# Side-chain requirements of a minibinder against endoribonuclease YbeY

A surface that mixes exposed hydrocarbon with charged groups poses a chemical problem: a binder must cover the nonpolar patches while compensating any charge that it strips of water. The site examined here, on the endoribonuclease YbeY from Alphaproteobacteria, was of this kind, with acidic side chains bordering aliphatic and aromatic ones.

Target sequence, possibly a single domain of the protein: MIEIEVEAEAWTGALPDAEAIVERAARVAQGTVEGNIVVLLTDDDAVRELNARFRDKDKPTNVLSFPAPENAAPHLGDIVLAYGVCATEAEAQGKTLADHLSHLVVHGVLHLLGRDHEDDAEAEEMEAEEREILAQIGVADPYASEQQD

Starting binder, a 66-residue design with four helices: SIRAVARQFLENVLRAGVRFDSQAEFERAFEEYLRDVAGYDEEQAGSESAQLWAMIMWRRYERAQQ

Backbone model:
């Protein structure tokens, strides 16, 4: 089950269907894995505070993932997104906010499922998985701009 | 879910007019609520998810005092 909470009104102001976008992206990324995922759409200040508390970084970031401990089943974890960072990144990268949000939700869910990108091989596998999932929901390859010509 | 319990905790706090002197006090009260009222064990009540939702509810508590 995907629980979605919108804390910052800017999300629904920019994307009236933000909850539907999040639910679709998260559901496809979760696939057949059972469990509950909570997604919080909030502002940069909230994410900055969380990043400082849990990651020792006093700055906002686009998305944070909080995997649940094993004894919390069926809860898989929480994903938190910062509106301002996400909106700025989408504009800078020439993406719609809807597509960027979809990508970051898929990315966050894969982390909750145990994916990692600490080395180049893991990063390439995770990126390939993200592209495949996003293709299922009609979102262009988020890594296309990183190609060499 | 911890999110649902956190929302209920805040609703109860606001309805009863309970005052907190600090974020730390609020977060401790929520952790106790998770254990004593909602039936979560110590590991779950002190988890990153519980702390995350305590912080979110504190932000909402502060806004409600303005």
């Amino acid at each position: 089950m995907i629980e979605i909470e919108v804390e910052a009104e800017a999300w629904t102001g920019a994307l009236p269907d933000a909850e539907a976008i999040v639910e679709r992206a998260a559901r496809v990324a979760q696939g057949t894995v059972e469990g509950n995922i909570v997604v919080l759409l909030t502002d940069d200040d909230a994410v900055r505070e969380l990043n400082a508390r849990f990651r020792d970084k006093d700055k906002p970031t686009n998305v944070l993932s909080f995997p649940a401990p094993e004894n919390a089943a069926p809860h898989l974890g929480d994903i938190v997104l910062a509106y301002g960072v996400c909106a700025t990144e989408a504009e800078a990268q020439g993406k719609t906010l809807a597509d960027h949000l979809s990508h970051l939700v898929v990315h966050g869910v894969l982390h909750l499922l145990g994916r990692d990108h600490e080395d180049d091989a893991e990063a390439e596998e995770m990126e390939a998985e993200e592209r495949e999932i996003l293709a299922q929901i009609g979102v262009a390859d988020p890594y296309a701009s990183e190609q060499q010509d | 879910s911890i999110r649902a319990v956190a929302r209920q905790f805040l609703e109860n706090v606001l309805r009863a007019g309970v005052r907190f002197d600090s974020q730390a006090e609020f977060e401790r009260a929520f952790e106790e609520y998770l254990r004593d009222v909602a039936g979560y064990d110590e590991e779950q009540a002190g988890s990153e998810s519980a702390q995350l939702w305590a912080m979110i509810m504190w932000r909402r508590y502060e806004r409600a005092q303005q």

All structures, and all judgments of whether a mutation strengthened, weakened or preserved binding, came from computation rather than measurement. Each mutant was built from and compared with the incumbent, the best design up to that point. Mutations always refer to the binder.

## 1. Glu27Pro

Glu27, in the binder's second helix, formed a salt bridge with target Arg53. With proline there, predicted affinity was lower, and the starting design remained the incumbent. Pro27 made no lasting contact with the target. The lost charge pair was a likely cause, although proline, which lacks a backbone amide hydrogen, may also have disturbed the helix.

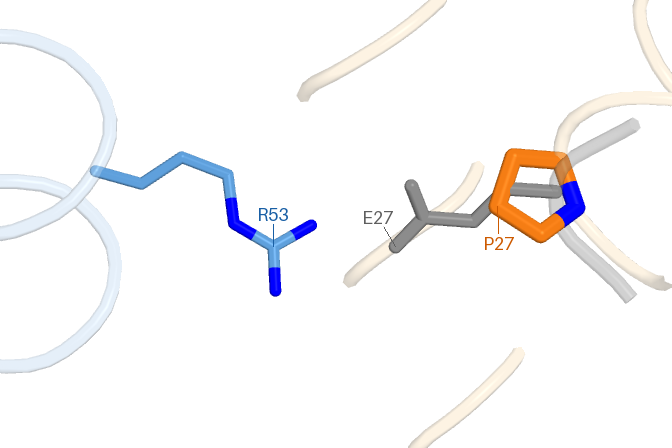
Glu27Pro and target Arg53, with the old side chain in gray, the new one in orange and target residues in blue. Each close-up shows one of several predicted models, with close polar atoms joined by dashes; the text follows the consensus of the predictions, so the two can differ.

## 2. Arg7Phe/Trp53Phe/Met55Pro

Arg7, in the first helix, paired with target Glu5. In the fourth helix, Trp53 lay against target Glu5, Val38 and Leu40 and hydrogen-bonded to Asp78, while Met55 covered target Glu49, Leu50, Arg53 and Phe54. The mutant scored far below the incumbent.

Phe7 touched target Glu5 without pairing with its charge, Phe53 met Leu40 and Asp78 but could donate no hydrogen bond, and Pro55 only grazed the target helix. Binder Ser49 also lost its bond to Asp78. Proline within the main binding helix was a plausible culprit, but the effects could not be separated.

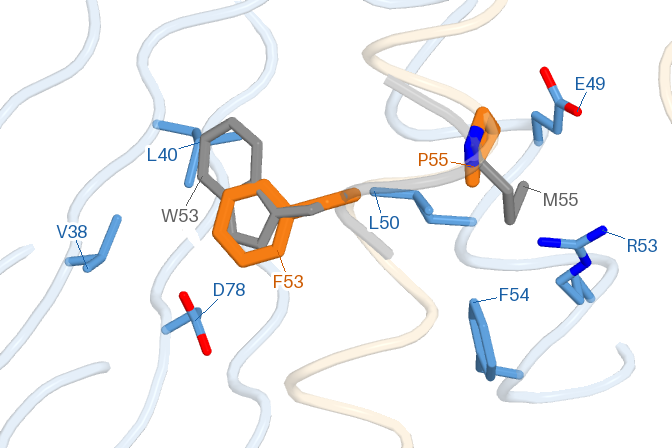
Trp53Phe and Met55Pro with target Val38, Leu40, Glu49, Leu50, Arg53, Phe54 and Asp78.

## 3. Arg59Gln

Arg59, late in the fourth helix, formed a salt bridge with target Asp43 and rested against Ala46. The glutamine mutant ranked lower. Gln59 kept the Ala46 contact and hydrogen-bonded to target Glu49, but a neutral amide was apparently a poor substitute for a cation on this acidic stretch.

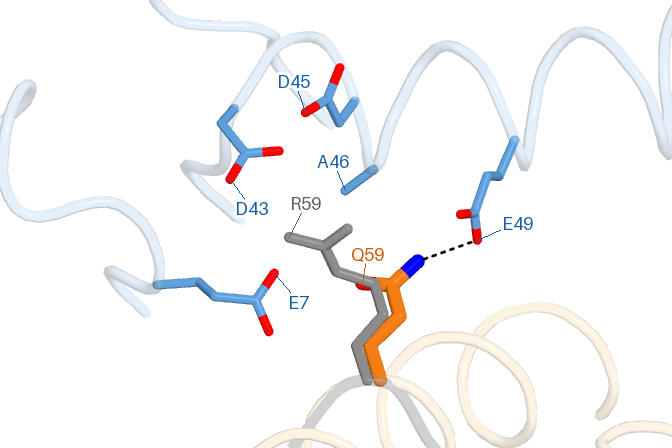
Arg59Gln with target Asp43, Ala46 and Glu49.

## 4. Ser49Tyr

Ser49, early in the fourth helix, hydrogen-bonded to Asp78 on a target strand. Predicted affinity fell sharply with tyrosine. The mutant could not be placed reliably on the target, so no new contacts could be assigned. An aromatic ring may simply have been too large for the space that serine occupied.

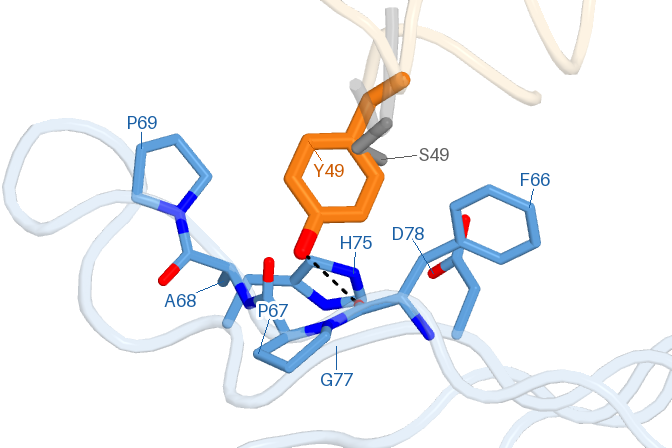
Ser49Tyr with target Phe66, Ala68, Pro69, His75 and Asp78.

## 5. Arg7Lys

The guanidinium group of binder Arg7 formed a salt bridge with Glu5 on a target strand. The lysine mutant scored above the starting design and became the incumbent. Lys7 preserved the salt bridge and also laid its side chain against Glu5, suggesting that the slimmer cation fitted more closely.

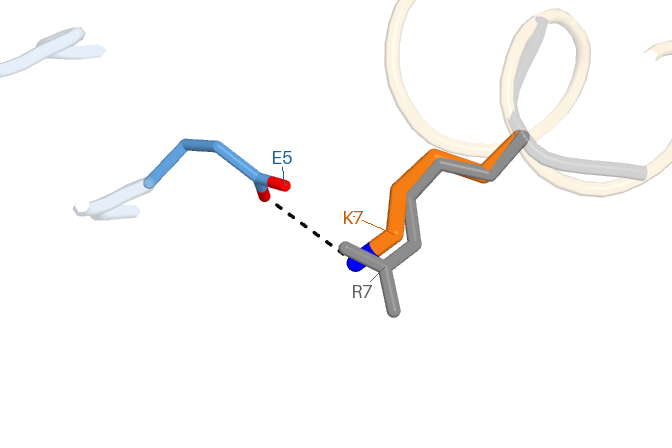
Arg7Lys beside target Glu5.

## 6. Gln44Met/Ser49Lys/Arg60Phe

Gln44, in the third helix, hydrogen-bonded to the backbone of target Asn71. In the fourth helix, Ser49 bonded to target Asp78, and Arg60 paired with target Glu5 and Glu7. This combination ranked much lower than the incumbent.

Met44 merely touched Asn71, Lys49 formed a salt bridge with Asp78, and Phe60 leaned on Glu7. The hydrogen bonds from binder Ser1 to target Glu3 and from binder Glu43 to target Asn71 disappeared. Crowding at position 49 or loss of charge at position 60 could each have outweighed the new pairing.

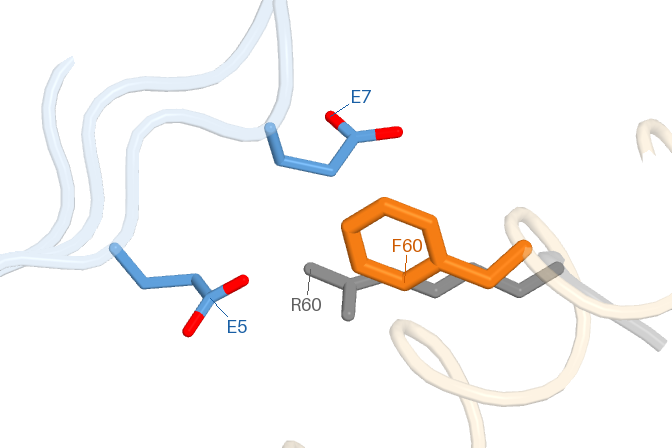
Arg60Phe with target Glu5 and Glu7.

## 7. Ser1Arg

The binder's N-terminal Ser1 hydrogen-bonded to target Glu3. Arginine gave a much lower predicted affinity. Despite its complementary charge, Arg1 did not settle on the target, and binder Lys7 lost its close fit against Glu5. The short serine probably held this end of the binder in a way that a long, mobile side chain could not.

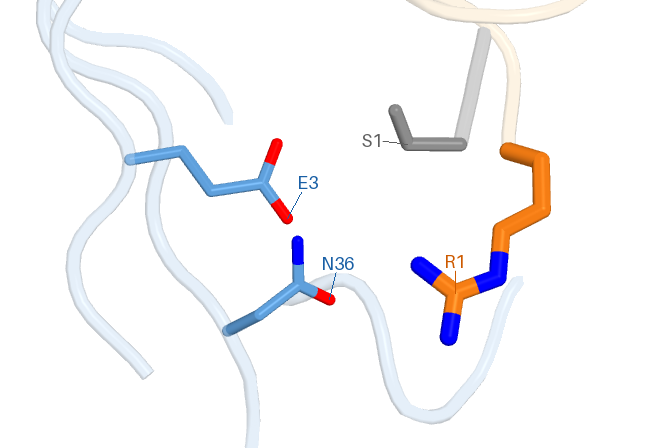
Ser1Arg with target Glu3 and Asn36.

## 8. Glu48His

Glu48, near the start of the fourth helix, lay against target Phe54 and Phe66. The histidine mutant scored well below the incumbent. His48 still touched both rings, but the Ser1 bond to target Glu3 was lost, as was the close packing of Lys7 with target Glu5 and of Met55 with target Arg53. The rigid imidazole may have shifted the binder, though the local contacts did not explain so large a drop.

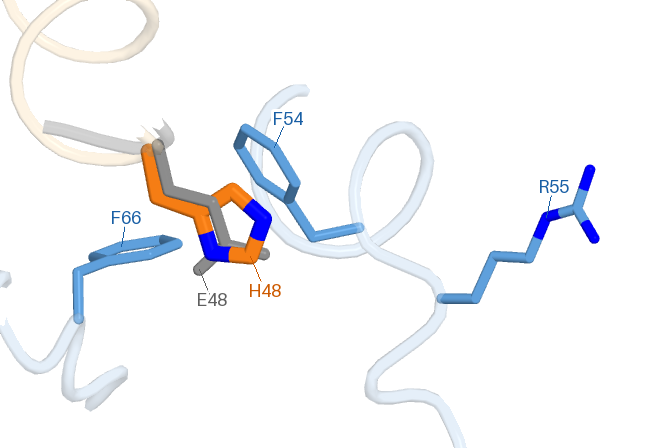
Glu48His with target Phe54, Arg55 and Phe66.

## 9. Glu48Met

The same Glu48, resting on target Phe54 and Phe66, was changed to methionine. Predicted affinity was lower. Met48 retained those contacts, and binder Arg63 gained a salt bridge with target Glu7, but Ser1 again released Glu3 and Lys7 sat less closely on Glu5. Added hydrophobicity brought no benefit, perhaps because this position, near target Arg55, suited a flexible side chain with a polar tip.

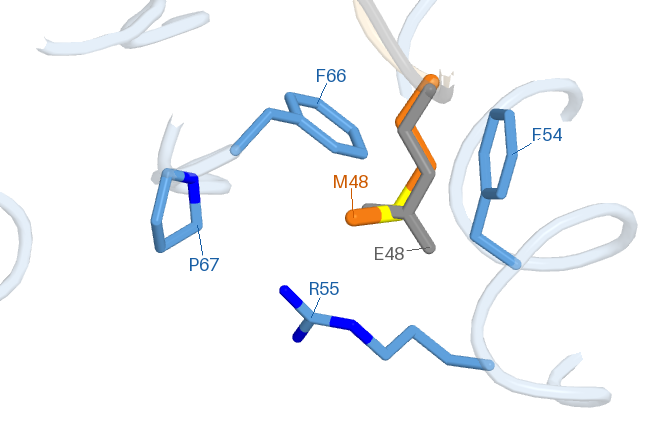
Glu48Met with target Phe54, Arg55 and Phe66.

## 10. Asp41Leu

Asp41, in the loop preceding the third helix, hydrogen-bonded to target Asn71. The leucine mutant ranked about level with the incumbent and was not adopted. Leu41 had no persistent partner, so the bond appeared dispensable, possibly because binder Glu43 and Gln44 also engaged Asn71.

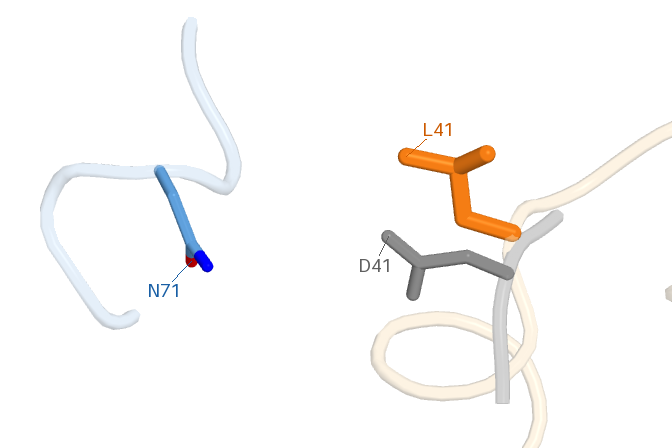
Asp41Leu beside target Asn71.

## 11. Ser1Lys

Ser1, the hydrogen-bond partner of target Glu3, was replaced by lysine. The mutant ranked far lower. Like arginine, Lys1 found no stable contact, and binder Lys7 loosened against Glu5. Binder Met55 also left target Arg53, while binder Glu27 approached the like-charged target Glu49. Both substitutions suggested that a short hydrogen-bonding group served this terminus better than a long cation.

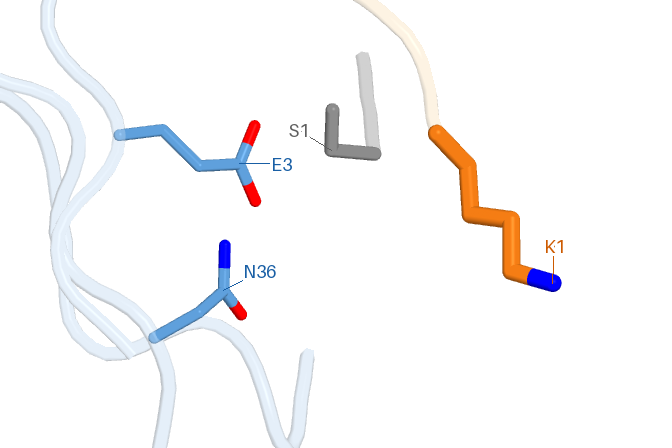
Ser1Lys with target Glu3 and Asn36.

## 12. Glu27Thr/Glu43Ser/Ser49Pro

Binder Glu27 paired with target Arg53, Glu43 in the third helix hydrogen-bonded to target Asn71, and Ser49 bonded to target Asp78. Together, the mutations lowered predicted affinity greatly.

Ser43 maintained the bond to Asn71, but Thr27 no longer engaged the target, and Pro49 traded Asp78 for contact with target Ala68 and His75. The decline agreed with earlier results at positions 27 and 49, without showing which mutation mattered most.

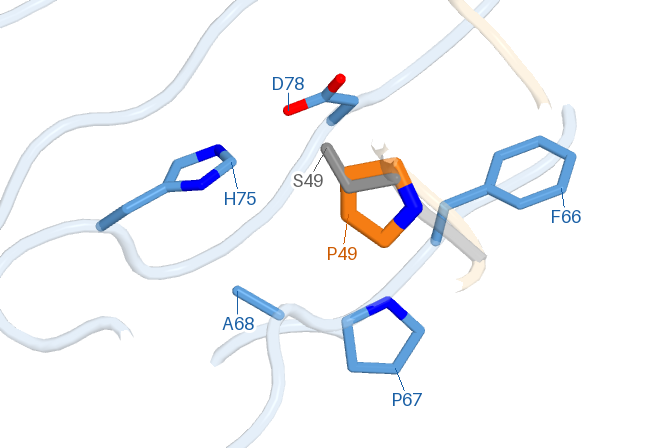
Ser49Pro with target Ala68, His75 and Asp78.

## 13. Arg3Leu

Arg3, in the first helix, formed salt bridges with target Glu3 and Glu5. Predicted affinity was higher with leucine, and this mutant, which retained Lys7, became the incumbent.

Leu3 nestled against both glutamates and target Val38. Elsewhere, binder Ser49 gained a hydrogen bond to target His75, and Glu48 lost contact with Phe66. Exposed salt bridges often yield little once desolvation is paid for, so covering the valine and the glutamates' methylene groups was probably worth more.

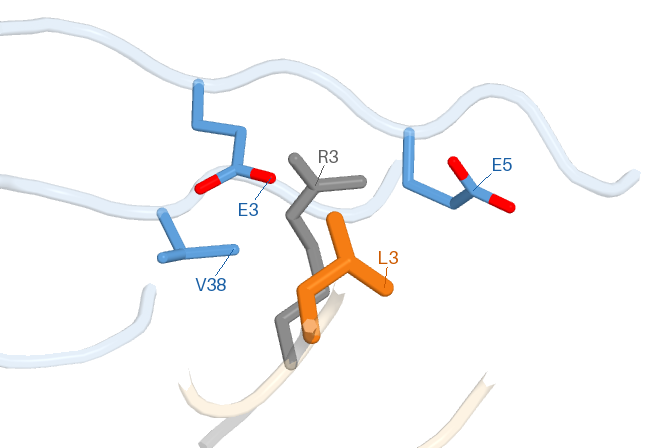
Arg3Leu with target Glu3, Glu5 and Val38.

## 14. Leu52Phe

Leu52, in the fourth helix, sat among target Leu50, Phe66, Asp78 and Val80. The phenylalanine mutant scored below the incumbent. Phe52 kept these neighbors and also reached target Leu40, but binder Ser49 lost its bond to His75. The ring may have overfilled the space and displaced the helix, despite its wider contact.

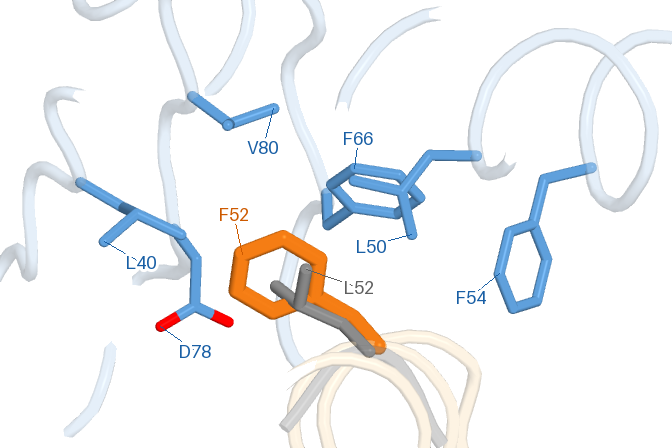
Leu52Phe with target Leu40, Leu50, Phe66, Asp78 and Val80.

## 15. Val18Arg

Val18 lay in a binder loop and had no regular contact with the target. Arginine left predicted affinity essentially unchanged, and the incumbent stood. Arg18 likewise stayed clear of the interface, which probably explained the tolerance. A new contact between binder Gln44 and target Ala72 brought no evident advantage.

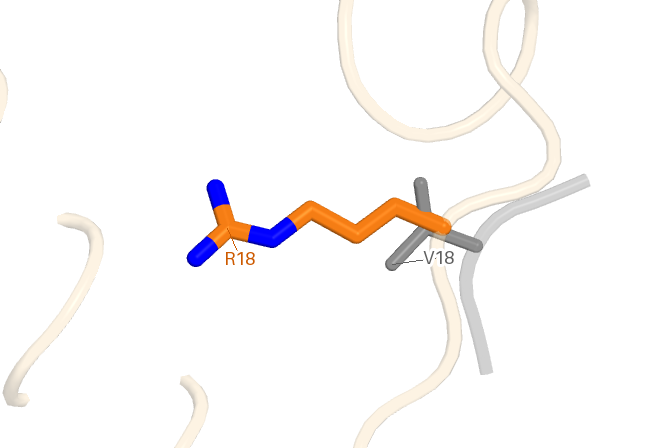
Val18Arg, with no target residue near enough to be drawn.

## 16. Glu48Gln

In the current incumbent, binder Glu48 touched only target Phe54. The glutamine mutant scored on a par with it and was not carried forward. Gln48 contacted both Phe54 and Phe66. Although histidine and methionine had been tested in an earlier design, the comparison suggested that glutamate's shape and polarity mattered more than its charge.

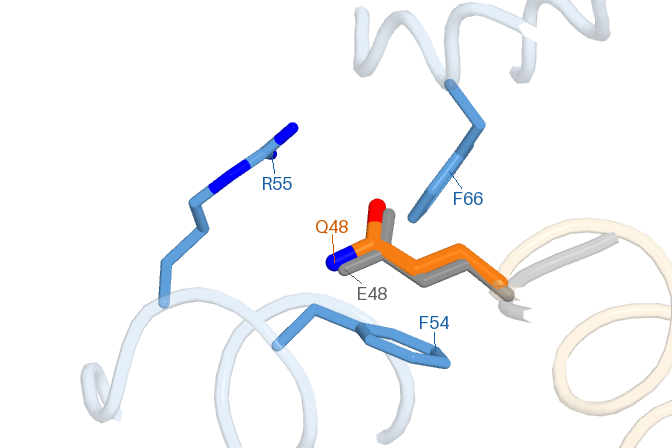
Glu48Gln with target Phe54, Arg55 and Phe66.

## 17. Gln44Phe/Ala45Arg/Leu52Ala

In the third helix, Gln44 bonded to the backbone of target Asn71, while Ala45 had no consistent partner. Leu52 contacted target Leu50, Phe66, Asp78 and Val80. The triple mutant ranked higher and became the incumbent.

Phe44 lay against target Ala72 and His75, Arg45 remained unengaged, and Ala52 touched only Phe66. Binder Ile2 now reached target His75, and Glu43 pressed against target Pro69 and Asn71. The new aromatic contact and reduced bulk at position 52 may have seated the binder better, but none of these mutations was tested alone.

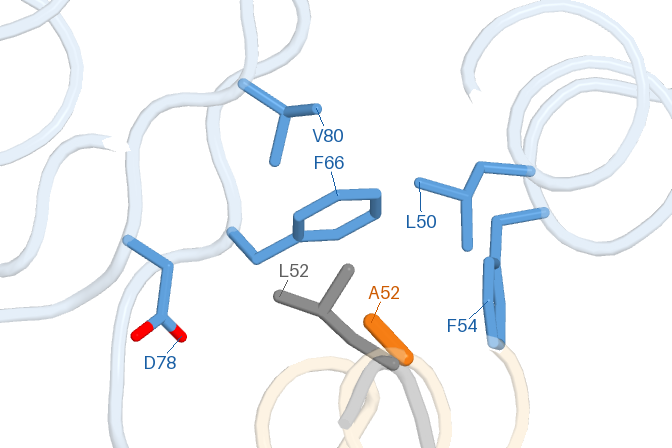
Leu52Ala with target Leu50, Phe66, Asp78 and Val80.

## 18. Leu3Tyr

Binder Leu3 now rested on target Glu5 and Val38. Tyrosine lowered predicted affinity, and leucine was retained. Tyr3 kept those contacts, reached target Glu3 and hydrogen-bonded to Glu5. However, binder Lys7 lost Glu5 entirely, including the salt bridge, and binder Trp53 lost target Leu40. The larger side chain appeared to gain its contacts at its neighbors' expense.

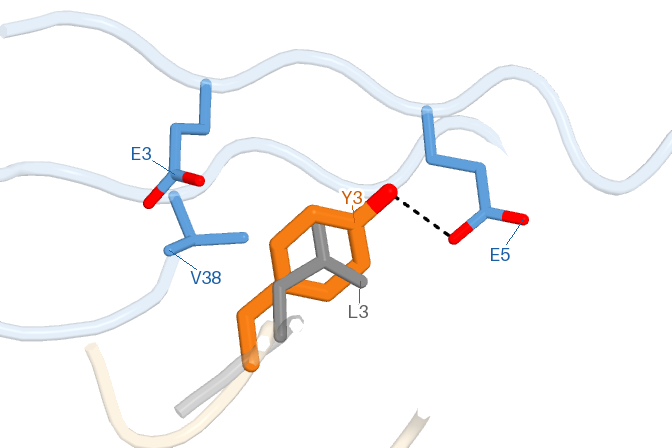
Leu3Tyr with target Glu3, Glu5 and Val38.

## The best design and what the target favored

The best design was mutant 17, which carried Arg3Leu/Arg7Lys/Gln44Phe/Ala45Arg/Leu52Ala. It ranked far higher than the starting binder, and its interface was predicted with confidence.

Final sequence: SILAVAKQFLENVLRAGVRFDSQAEFERAFEEYLRDVAGYDEEFRGSESAQAWAMIMWRRYERAQQ

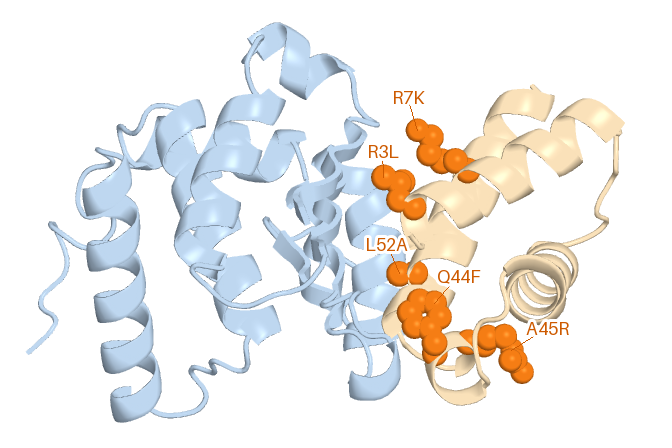
The whole final complex, with the target in pale blue, the binder in pale orange and side chains that differ from the start as orange spheres.

The predictions favored a binder whose fourth helix covered the nonpolar center of the site. Trp53 lay on target Val38 and Leu40 and bonded to Asp78, Met55 covered target Leu50 and Phe54, and Ile56 met target Leu40 and Leu50, although none was varied alone. Position 49 appeared to need a small hydrogen-bonding residue, serine, for target His75 and Asp78. Position 48 favored glutamate or glutamine beside target Phe54 and Phe66. Alanine at position 52 and phenylalanine at position 44, the latter against target Ala72 and His75, were supported only as part of a combination.

Around this center, the predictions favored selective charge pairing: Lys7 with target Glu5, Arg59 with target Asp43 and Glu27 with target Arg53. Arg60, also never varied alone, paired with target Glu5 and Glu7. Nearby acids did not always call for a cation, since serine was preferred at position 1 and a medium-sized aliphatic residue, leucine, at position 3. Positions 18 and 41 tolerated the substitutions tried.

The predictions disfavored long cations at the N-terminus, aromatic rings at positions 3, 49 and 52, histidine or methionine at position 48, and every mutant that introduced proline into a helix. Additional contacts were generally of little value when they came at the cost of existing hydrogen bonds and salt bridges elsewhere.